A minibinder against a HepT-like ribonuclease domain-containing protein

The binder covers a broad helical surface on its target, a HepT-like ribonuclease domain-containing protein from Mycoplasmopsis. Aromatic and aliphatic side chains share this surface with lysines and glutamates. All structures here are computed, and effects on binding are estimated from them, with nothing measured.

Target sequence, possibly a single domain: MKYIYKNKEIQDLMDQIHFWTGSIIHCIQKLEYKLALLVSVNKISYWYKKNKNYIEHKQLMIKAEQKAEKELSKLNHESFGRLVNQANQIKILNHNETKELMYIVEFRNKLVHQYFKKLIFSMEDKNIKNILQSDLITFKNIFDISRQWYLNLKQKWIFYAMQYEENIKNN

Starting 77-residue minibinder: KIAEALANAKNKKELKKKLLKVIREAIKALKDSDDDDDDDFQKSLKELSELLGVKVTPESFQRNPQIIIAAIGYFED

Predicted starting complex, target first:
């Protein structure tokens, strides 16, 4: 039986590379979505607070919903890197959090644009097995970091939602 | 659409109680889940959609929590 790659051992490693590439891209897209959502929520909350004393409650709710839909649609067309910078500018992310997310942005860009091109030439290297094994470790680590950031952003959203409810009770 | 449906529920005492319960269940399910396609979260959103007469998706629910939380305060006055 012929393999797409040199032999069965290399084929098995490449099958894993392909699997983790798909998993990383999917996880990062979910992360982008959560970040866009959190940025939108922060902006609409600021608008809401500024306008709540000047607009009827029913109209305020209707306008806030319309603005949230429009803002999220706009943010979903932003690059991941620009979205991270926007989140830092409005202080959803601190400096260290911004650096961690930008590392993921940079990795995603290299994966999409460079990795498989470079792999064409690396396949001729006599050490290709060790190269692919090292790459798999890196891919699994990036997936774990990205998944943890997805959960971190979800918890930030929960915190905003629960904090607002608590403020209503105390007022 | 969601905002209008919530505002129209203000004077419907039994609907208001059911809405508050389901909204809190949805937030709890989201908090406990690994992602938005969680079965408990989706079930809560389906129930919320039925009570409101409009479709509520994970995105529309999370898009502006201020609307949902403001509705809670609006109902409790």
């Amino acid at each position: 039986m012929k393999y797409i790659y040199k032999n069965k051992e290399i084929q098995d490693l490449m099958d894993q590379i392909h699997f983790w590439t798909g998993s990383i891209i999917h996880c990062i897209q979910k992360l982008e979505y959560k970040l866009a959502l959190l940025v939108s929520v922060n902006k609409i909350s600021y608008w809401y607070k500024k306008n709540k004393n000047y607009i009827e409650h029913k109209q305020l709710m209707i306008k806030a919903e319309q603005k949230a839909e429009k803002e999220l649609s706009k943010l979903n067309h932003e690059s991941f890197g620009r979205l991270v910078n926007q989140a830092n500018q409005i202080k959803i992310l601190n400096h260290n959090e911004t650096k961690e997310l930008m590392y993921i942005v940079e990795f995603r860009n290299k994966l999409v644009h460079q990795y498989f091109k470079k792999l064409i030439f690396s396949m001729e290297d006599k050490n290709i097995k060790n190269i692919l094994q090292s790459d798999l470790i890196t891919f699994k680590n990036i997936f774990d970091i990205s998944r943890q950031w997805y959960l971190n952003l979800k918890q930030k959203w929960i915190f905003y939602a629960m904090q607002y409810e608590e403020n209503i009770k105390n007022n | 659409k969601i905002a209008e449906a919530l505002a129209n529920a203000k004077n419907k005492k039994e609907l208001k109680k059911k809405l508050l319960k389901v909204i809190r269940e949805a937030i709890k399910a989201l908090k406990d889940s690994d992602d938005d396609d969680d079965d408990d979260f989706q079930k809560s959103l389906k129930e919320l959609s039925e009570l409101l007469g409009v479709k509520v998706t994970p995105e529309s629910f999370q898009r502006n929590p201020q609307i949902i939380i403001a509705a809670i305060g609006y109902f409790e006055d």

The binder's N-terminus and helix 1 meet target K58, M61, I62 and E65. Helix 2 lies against target K154, W157 and I158, and the acidic loop after it pairs with target K30 and K34. Helix 4 reaches target residues including Y33, V41, W157 and Y164. Each variant is made from the working design, the best so far, and compared with it.

The A70S variant is predicted to engage the target far less strongly than the starting design does. In helix 4, alanine only grazes target Y48, whereas serine rests against it. Elsewhere, binder D35 and D36 lose their salt bridges to target K30 and K34, and helix 2 gains contacts. The cost may come from this wider rearrangement, and alanine stays.

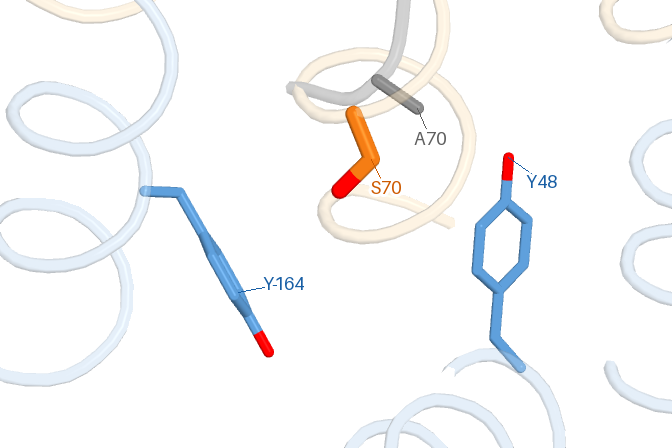
Binder A70S near target Y48 and Y164, with the old side chain gray, the new one orange and target residues blue. In every panel, a dashed line is a polar contact in that particular model; the discussion ignores those that don't recur across predictions.

Introduced together, L6Q and L30R give a predicted affinity that is severely compromised. Binder L6 in helix 1 skims target M61, while L30 in helix 2 lies against target W157 and I158. The variant cannot be placed reliably on the target, so its contacts are unknown. Losing either nonpolar side chain could be responsible, and both leucines remain.

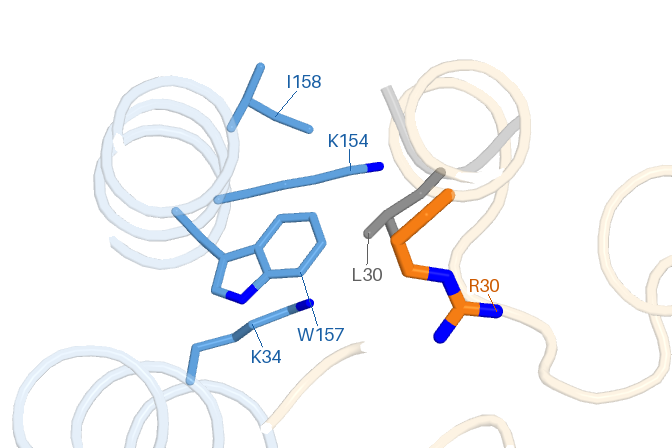
Binder L30R with target K34, K154, W157 and I158.

The pair K1R and A3Q pushes modelled binding sharply downward. The backbones of binder K1 and A3 originally hydrogen-bond to target E65, and the alanine nestles among target M61, I62 and E65. Neither replacement holds a lasting contact, and binder I2, E4 and A7 also lose interactions. Glutamine may be too large for this close approach, although its effect is not isolated. The pair is dropped.

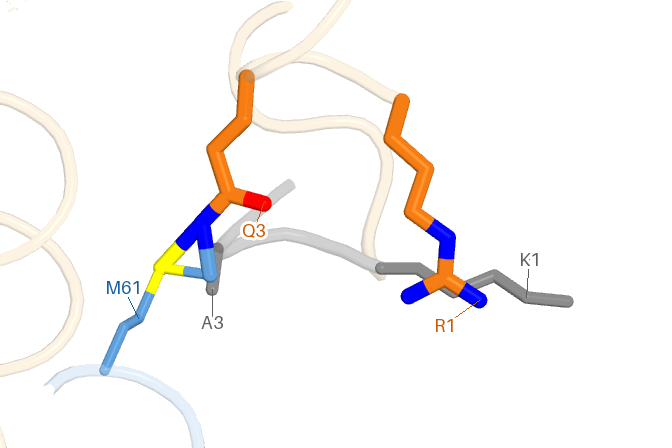
Binder A3Q and K1R near target M61, with the old binder laid onto the new pose.

The variant with K1S and L30Y is predicted to engage the target more strongly than the working design does. At the N-terminus, serine hydrogen-bonds to target E65, where lysine used its backbone. Tyrosine preserves leucine's contacts with target W157 and I158 and the backbone hydrogen bond to K154, while adding packing against K154 and a hydrogen bond to target K34. A ring with a polar tip plausibly suits this boundary between nonpolar and charged surface. Both mutations are carried forward and share the credit.

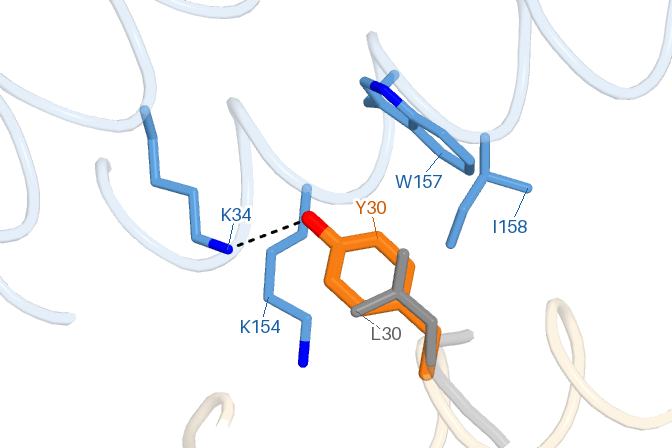
Binder L30Y among target K34, K154, W157 and I158.

Placed in helix 4, F61I gives a computed affinity that is greatly reduced. Both side chains touch target W157, but with isoleucine the binder shifts, losing the hydrogen bonds from its Y30 to target K34 and its S33 to target K154. The flat ring may set an orientation that a shorter, branched side chain cannot maintain. Phenylalanine is retained.

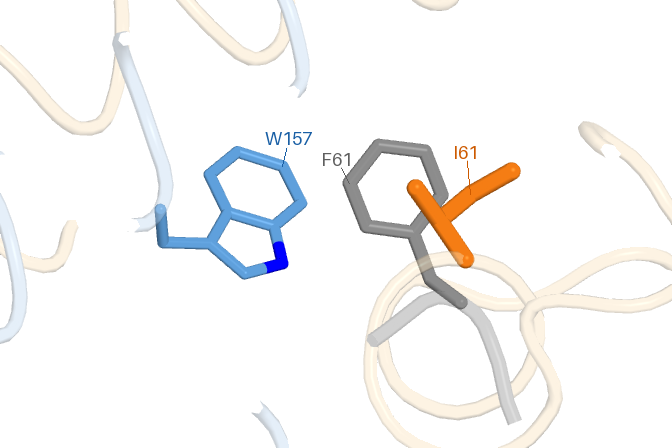
Binder F61I beside target W157.

Together, Y30K and Q42D drive predicted binding steeply downward. Binder Q42 in helix 3 has no consistent partner on the target, whereas Y30 links target K34 with the W157 patch. No dependable arrangement emerges for the variant. A lysine near target K34 and K154 could be repelled, though aspartate might also weaken helix 3. Neither is kept.

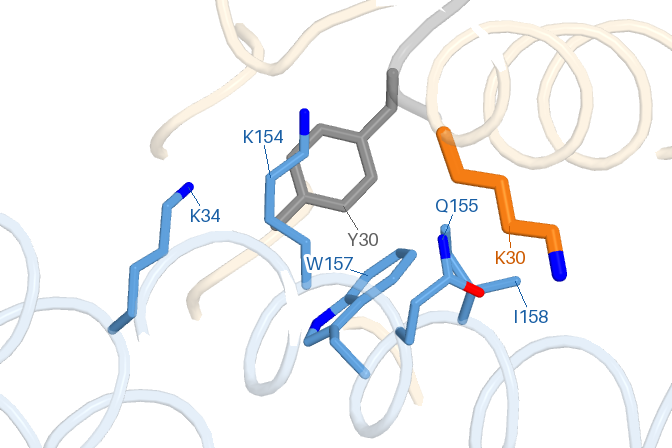
Binder Y30K near target K34, K154, W157 and I158, with the variant laid onto the earlier design's pose.

The I69F variant is expected to hold the target more strongly than the working design does. In that design, this helix 4 isoleucine packs only against target Y164; phenylalanine reaches target E165 and I168 as well. The broader ring appears to cover this stretch of helix more fully, outweighing a lost hydrogen bond between binder Q66 and target S45. I69F joins the working design.

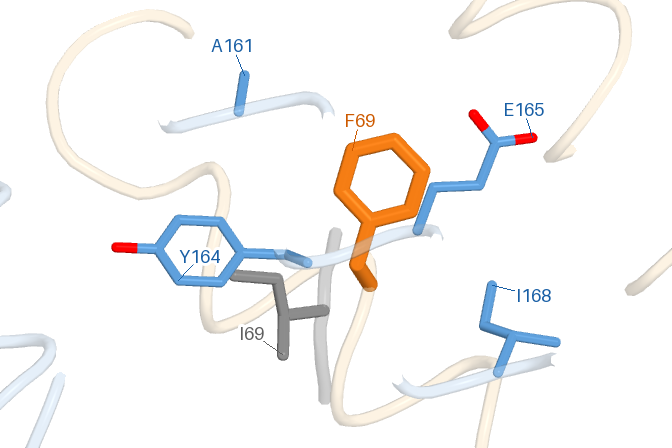
Binder I69F with target A161, Y164, E165 and I168.

Introduced into the binder, K31S and A70I give a predicted affinity that is roughly conserved. Serine in helix 2 trades lysine's packing against target I158 for glancing contacts, and isoleucine meets target Y48 as alanine already does. The extra bulk finds no new partner. Both positions may be tolerant, or their effects may cancel, and the pair is not adopted.

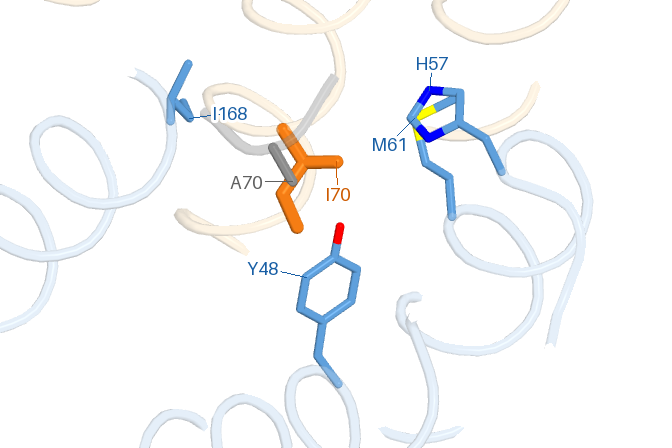
Binder A70I with target Y48, H57, M61 and I168.

The neighboring mutations P65I and Q66P push computed binding strongly upward. In helix 4, isoleucine retains the old proline's contacts with target V41, W157 and Y164, giving up A161. The new proline meets target V41, S45 and Y164, where glutamine met only Y164. Binder I27 also gains target W157, and binder I67 moves from target M61 to I44. The two nonpolar side chains probably fit this largely hydrophobic patch better, and moving the proline may adjust the backbone. Both are carried forward, their separate contributions unknown.

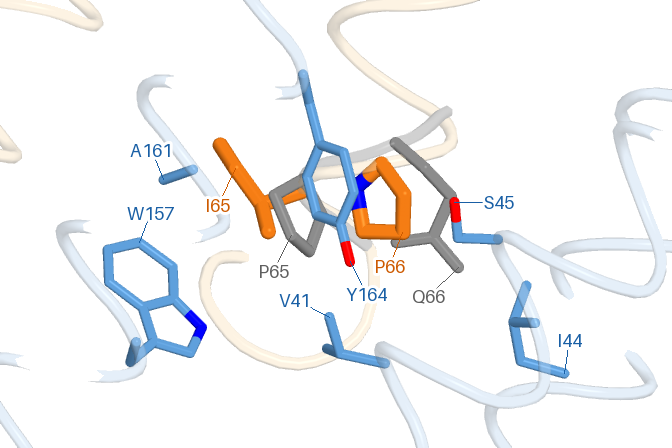
Binder P65I and Q66P among target V41, I44, S45, W157 and Y164.

The variant with Y30N and I65M is predicted to engage the target less strongly than the working design does. Asparagine keeps tyrosine's partners, including the hydrogen bond to target K34. Methionine, however, leaves target V41, W157 and Y164 for Y160 and A161, and binder D36 loses its salt bridge to target K34. The displaced methionine is a plausible cause, but the smaller surface of asparagine may also matter. Both are set aside.

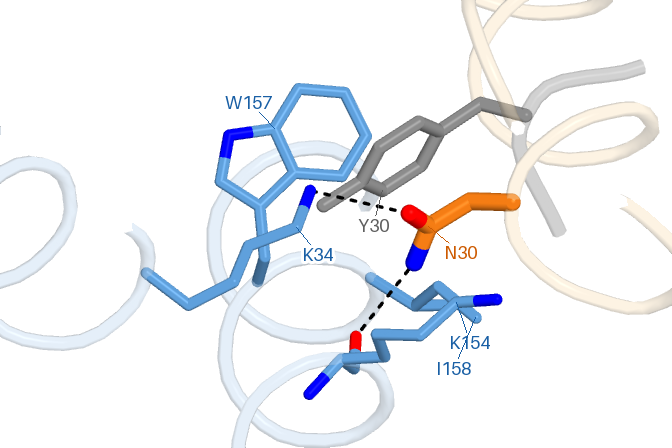
Binder Y30N with target K34, K154, W157 and I158.

Combined in helix 4, A70S and Y74H leave the modelled affinity about the same. Serine sits against target Y48 as alanine does, while histidine keeps tyrosine's contact with target H57 and adds a hydrogen bond to it. A70S was costly alone in the starting design, so either histidine compensates or the altered interface accommodates serine. The working design is unchanged.

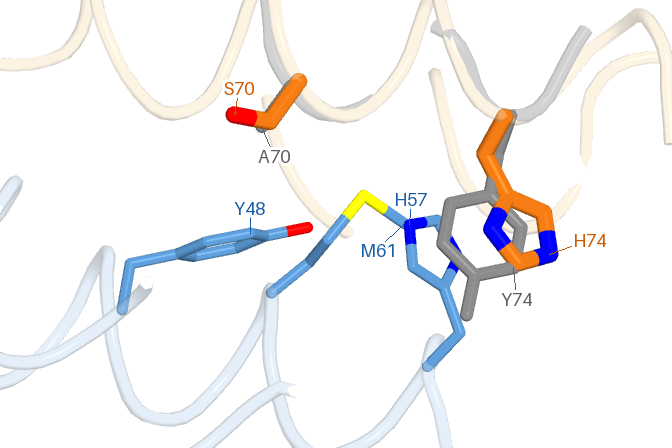
Binder A70S and Y74H near target Y48, H57 and M61.

Taken together, N8E and I65S move predicted binding downward. Glutamate in helix 1 turns a hydrogen bond with target K58 into a salt bridge. Serine still touches target W157 but loses isoleucine's reach to V41 and Y164. The new charge pair seemingly fails to repay the lost nonpolar packing, and neither mutation is kept.

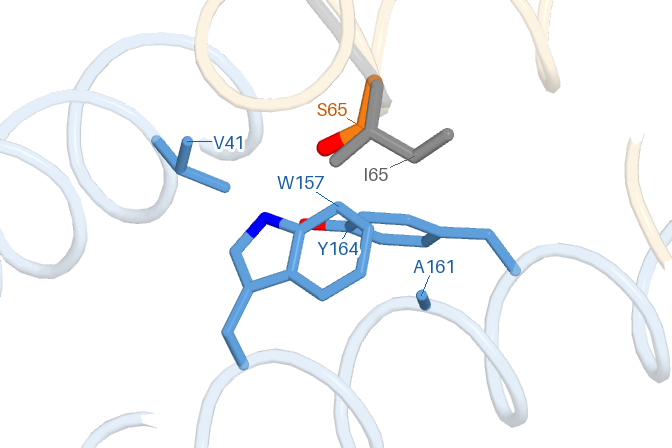
Binder I65S with target V41, W157, A161 and Y164.

The I67M variant is computed to engage the target about as strongly as the working design does. Both helix 4 side chains lie against target A64 and E65, with methionine exchanging target I44 for M61. This looks like an even trade between hydrophobic contacts, and isoleucine stays.

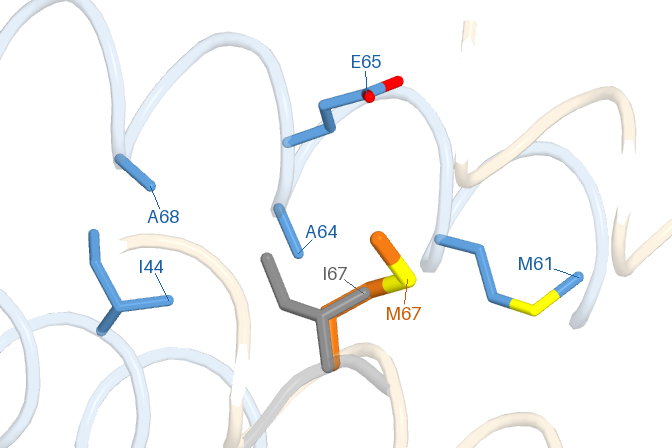
Binder I67M among target I44, M61, A64 and E65.

Introduced as a pair, K31L and F69R give an expected affinity that is compromised. Leucine maintains lysine's contact with target I158. Arginine keeps target Y164 but loses E165 and I168, forming no salt bridge with the nearby glutamate, and binder I27 parts from target W157 and I158. Loss of the ring is the likelier explanation, although it is not tested alone. Both mutations are discarded.

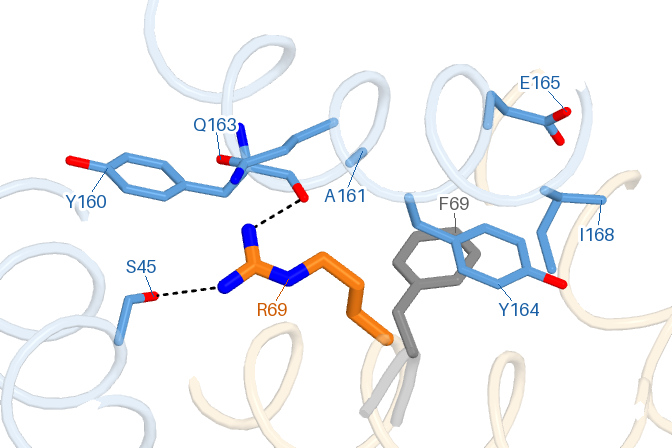
Binder F69R near target Y164, E165 and I168.

The combination of R24G and Y30K sends modelled binding far downward. It removes two helix 2 side chains, the arginine paired with target E165 and the tyrosine bonded to target K34, and no trustworthy complex results. Charge repulsion is again plausible, and glycine could loosen the helix besides deleting a salt bridge. Neither is adopted.

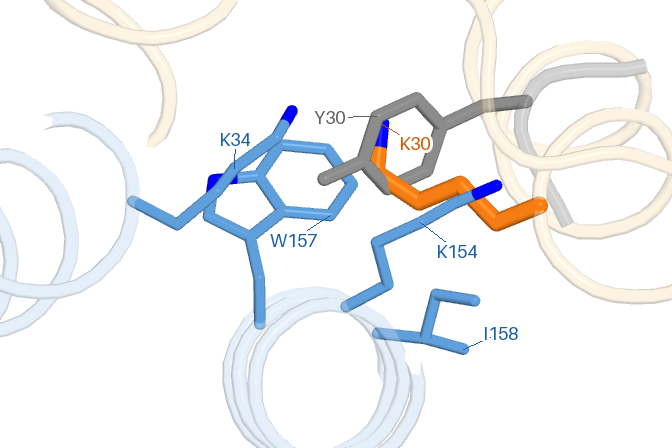
Binder Y30K with target K34, K154, W157 and I158, the variant superimposed on the earlier design's pose.

The variant with E59G and N64F is predicted to hold the target less strongly than the working design does. In helix 4, glycine gives up glutamate's hydrogen bond to target Y33 and its packing against L72, leaving only a faint contact with Y33. Phenylalanine settles against target E65, A68 and E69, a surface that asparagine merely brushes. The added packing may not offset the lost glutamate, or the ring may itself disturb its neighbors. The pair is not kept.

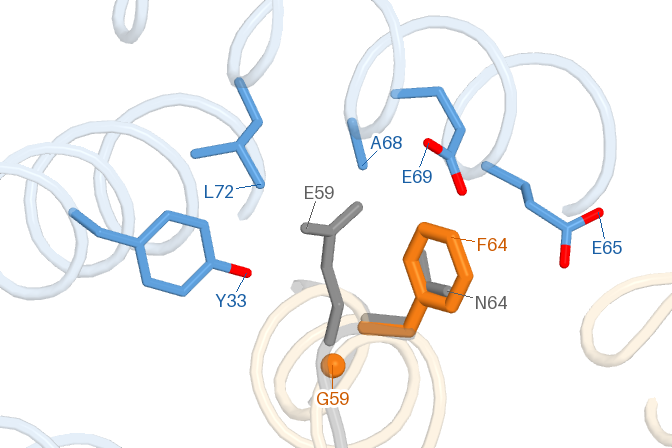
Binder N64F and E59G with target Y33, E65, A68, E69 and L72.

The best design overall carries K1S, L30Y, P65I, Q66P and I69F. Its interface is modelled with confidence, and its predicted binding is far better than that of the starting design.

Final sequence: SIAEALANAKNKKELKKKLLKVIREAIKAYKDSDDDDDDDFQKSLKELSELLGVKVTPESFQRNIPIIFAAIGYFED

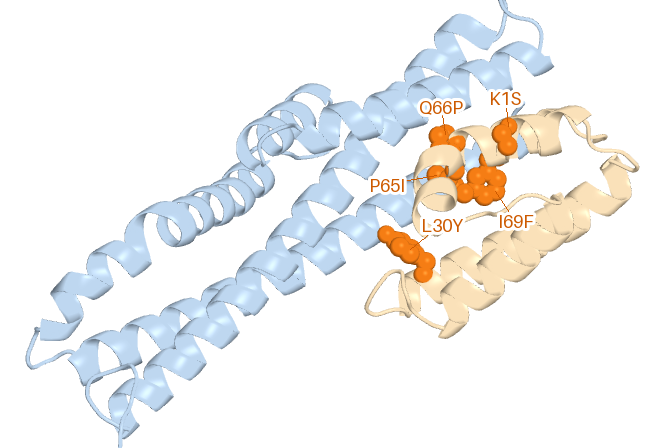
The whole final complex, with the target pale blue, the binder pale orange and side chains that differ from the start as orange spheres.

Against this target, the predictions favor a nonpolar face on binder helix 4: phenylalanine at 61 against target W157, isoleucine and proline at 65 and 66 over target V41 and Y164, and phenylalanine at 69 reaching target I168. Binder position 67 accepts isoleucine or methionine, while tolerance at 70 appears to depend on context. In helix 2 they favor tyrosine at 30, which combines packing with a hydrogen bond to target K34. The favored design also has small residues at 1 and 3 beside target E65, and charged residues with matching partners: binder R24 with target E165, binder D35 and D36 with target K30 and K34, and binder E59 with target Y33.

The clearest change to avoid is trading the ring at binder position 61 for isoleucine. On the less certain evidence of paired mutations, the predictions also disfavor positive charge at 30 or 69, added bulk at the N-terminus, serine or methionine at 65, and glycine at 24 or 59.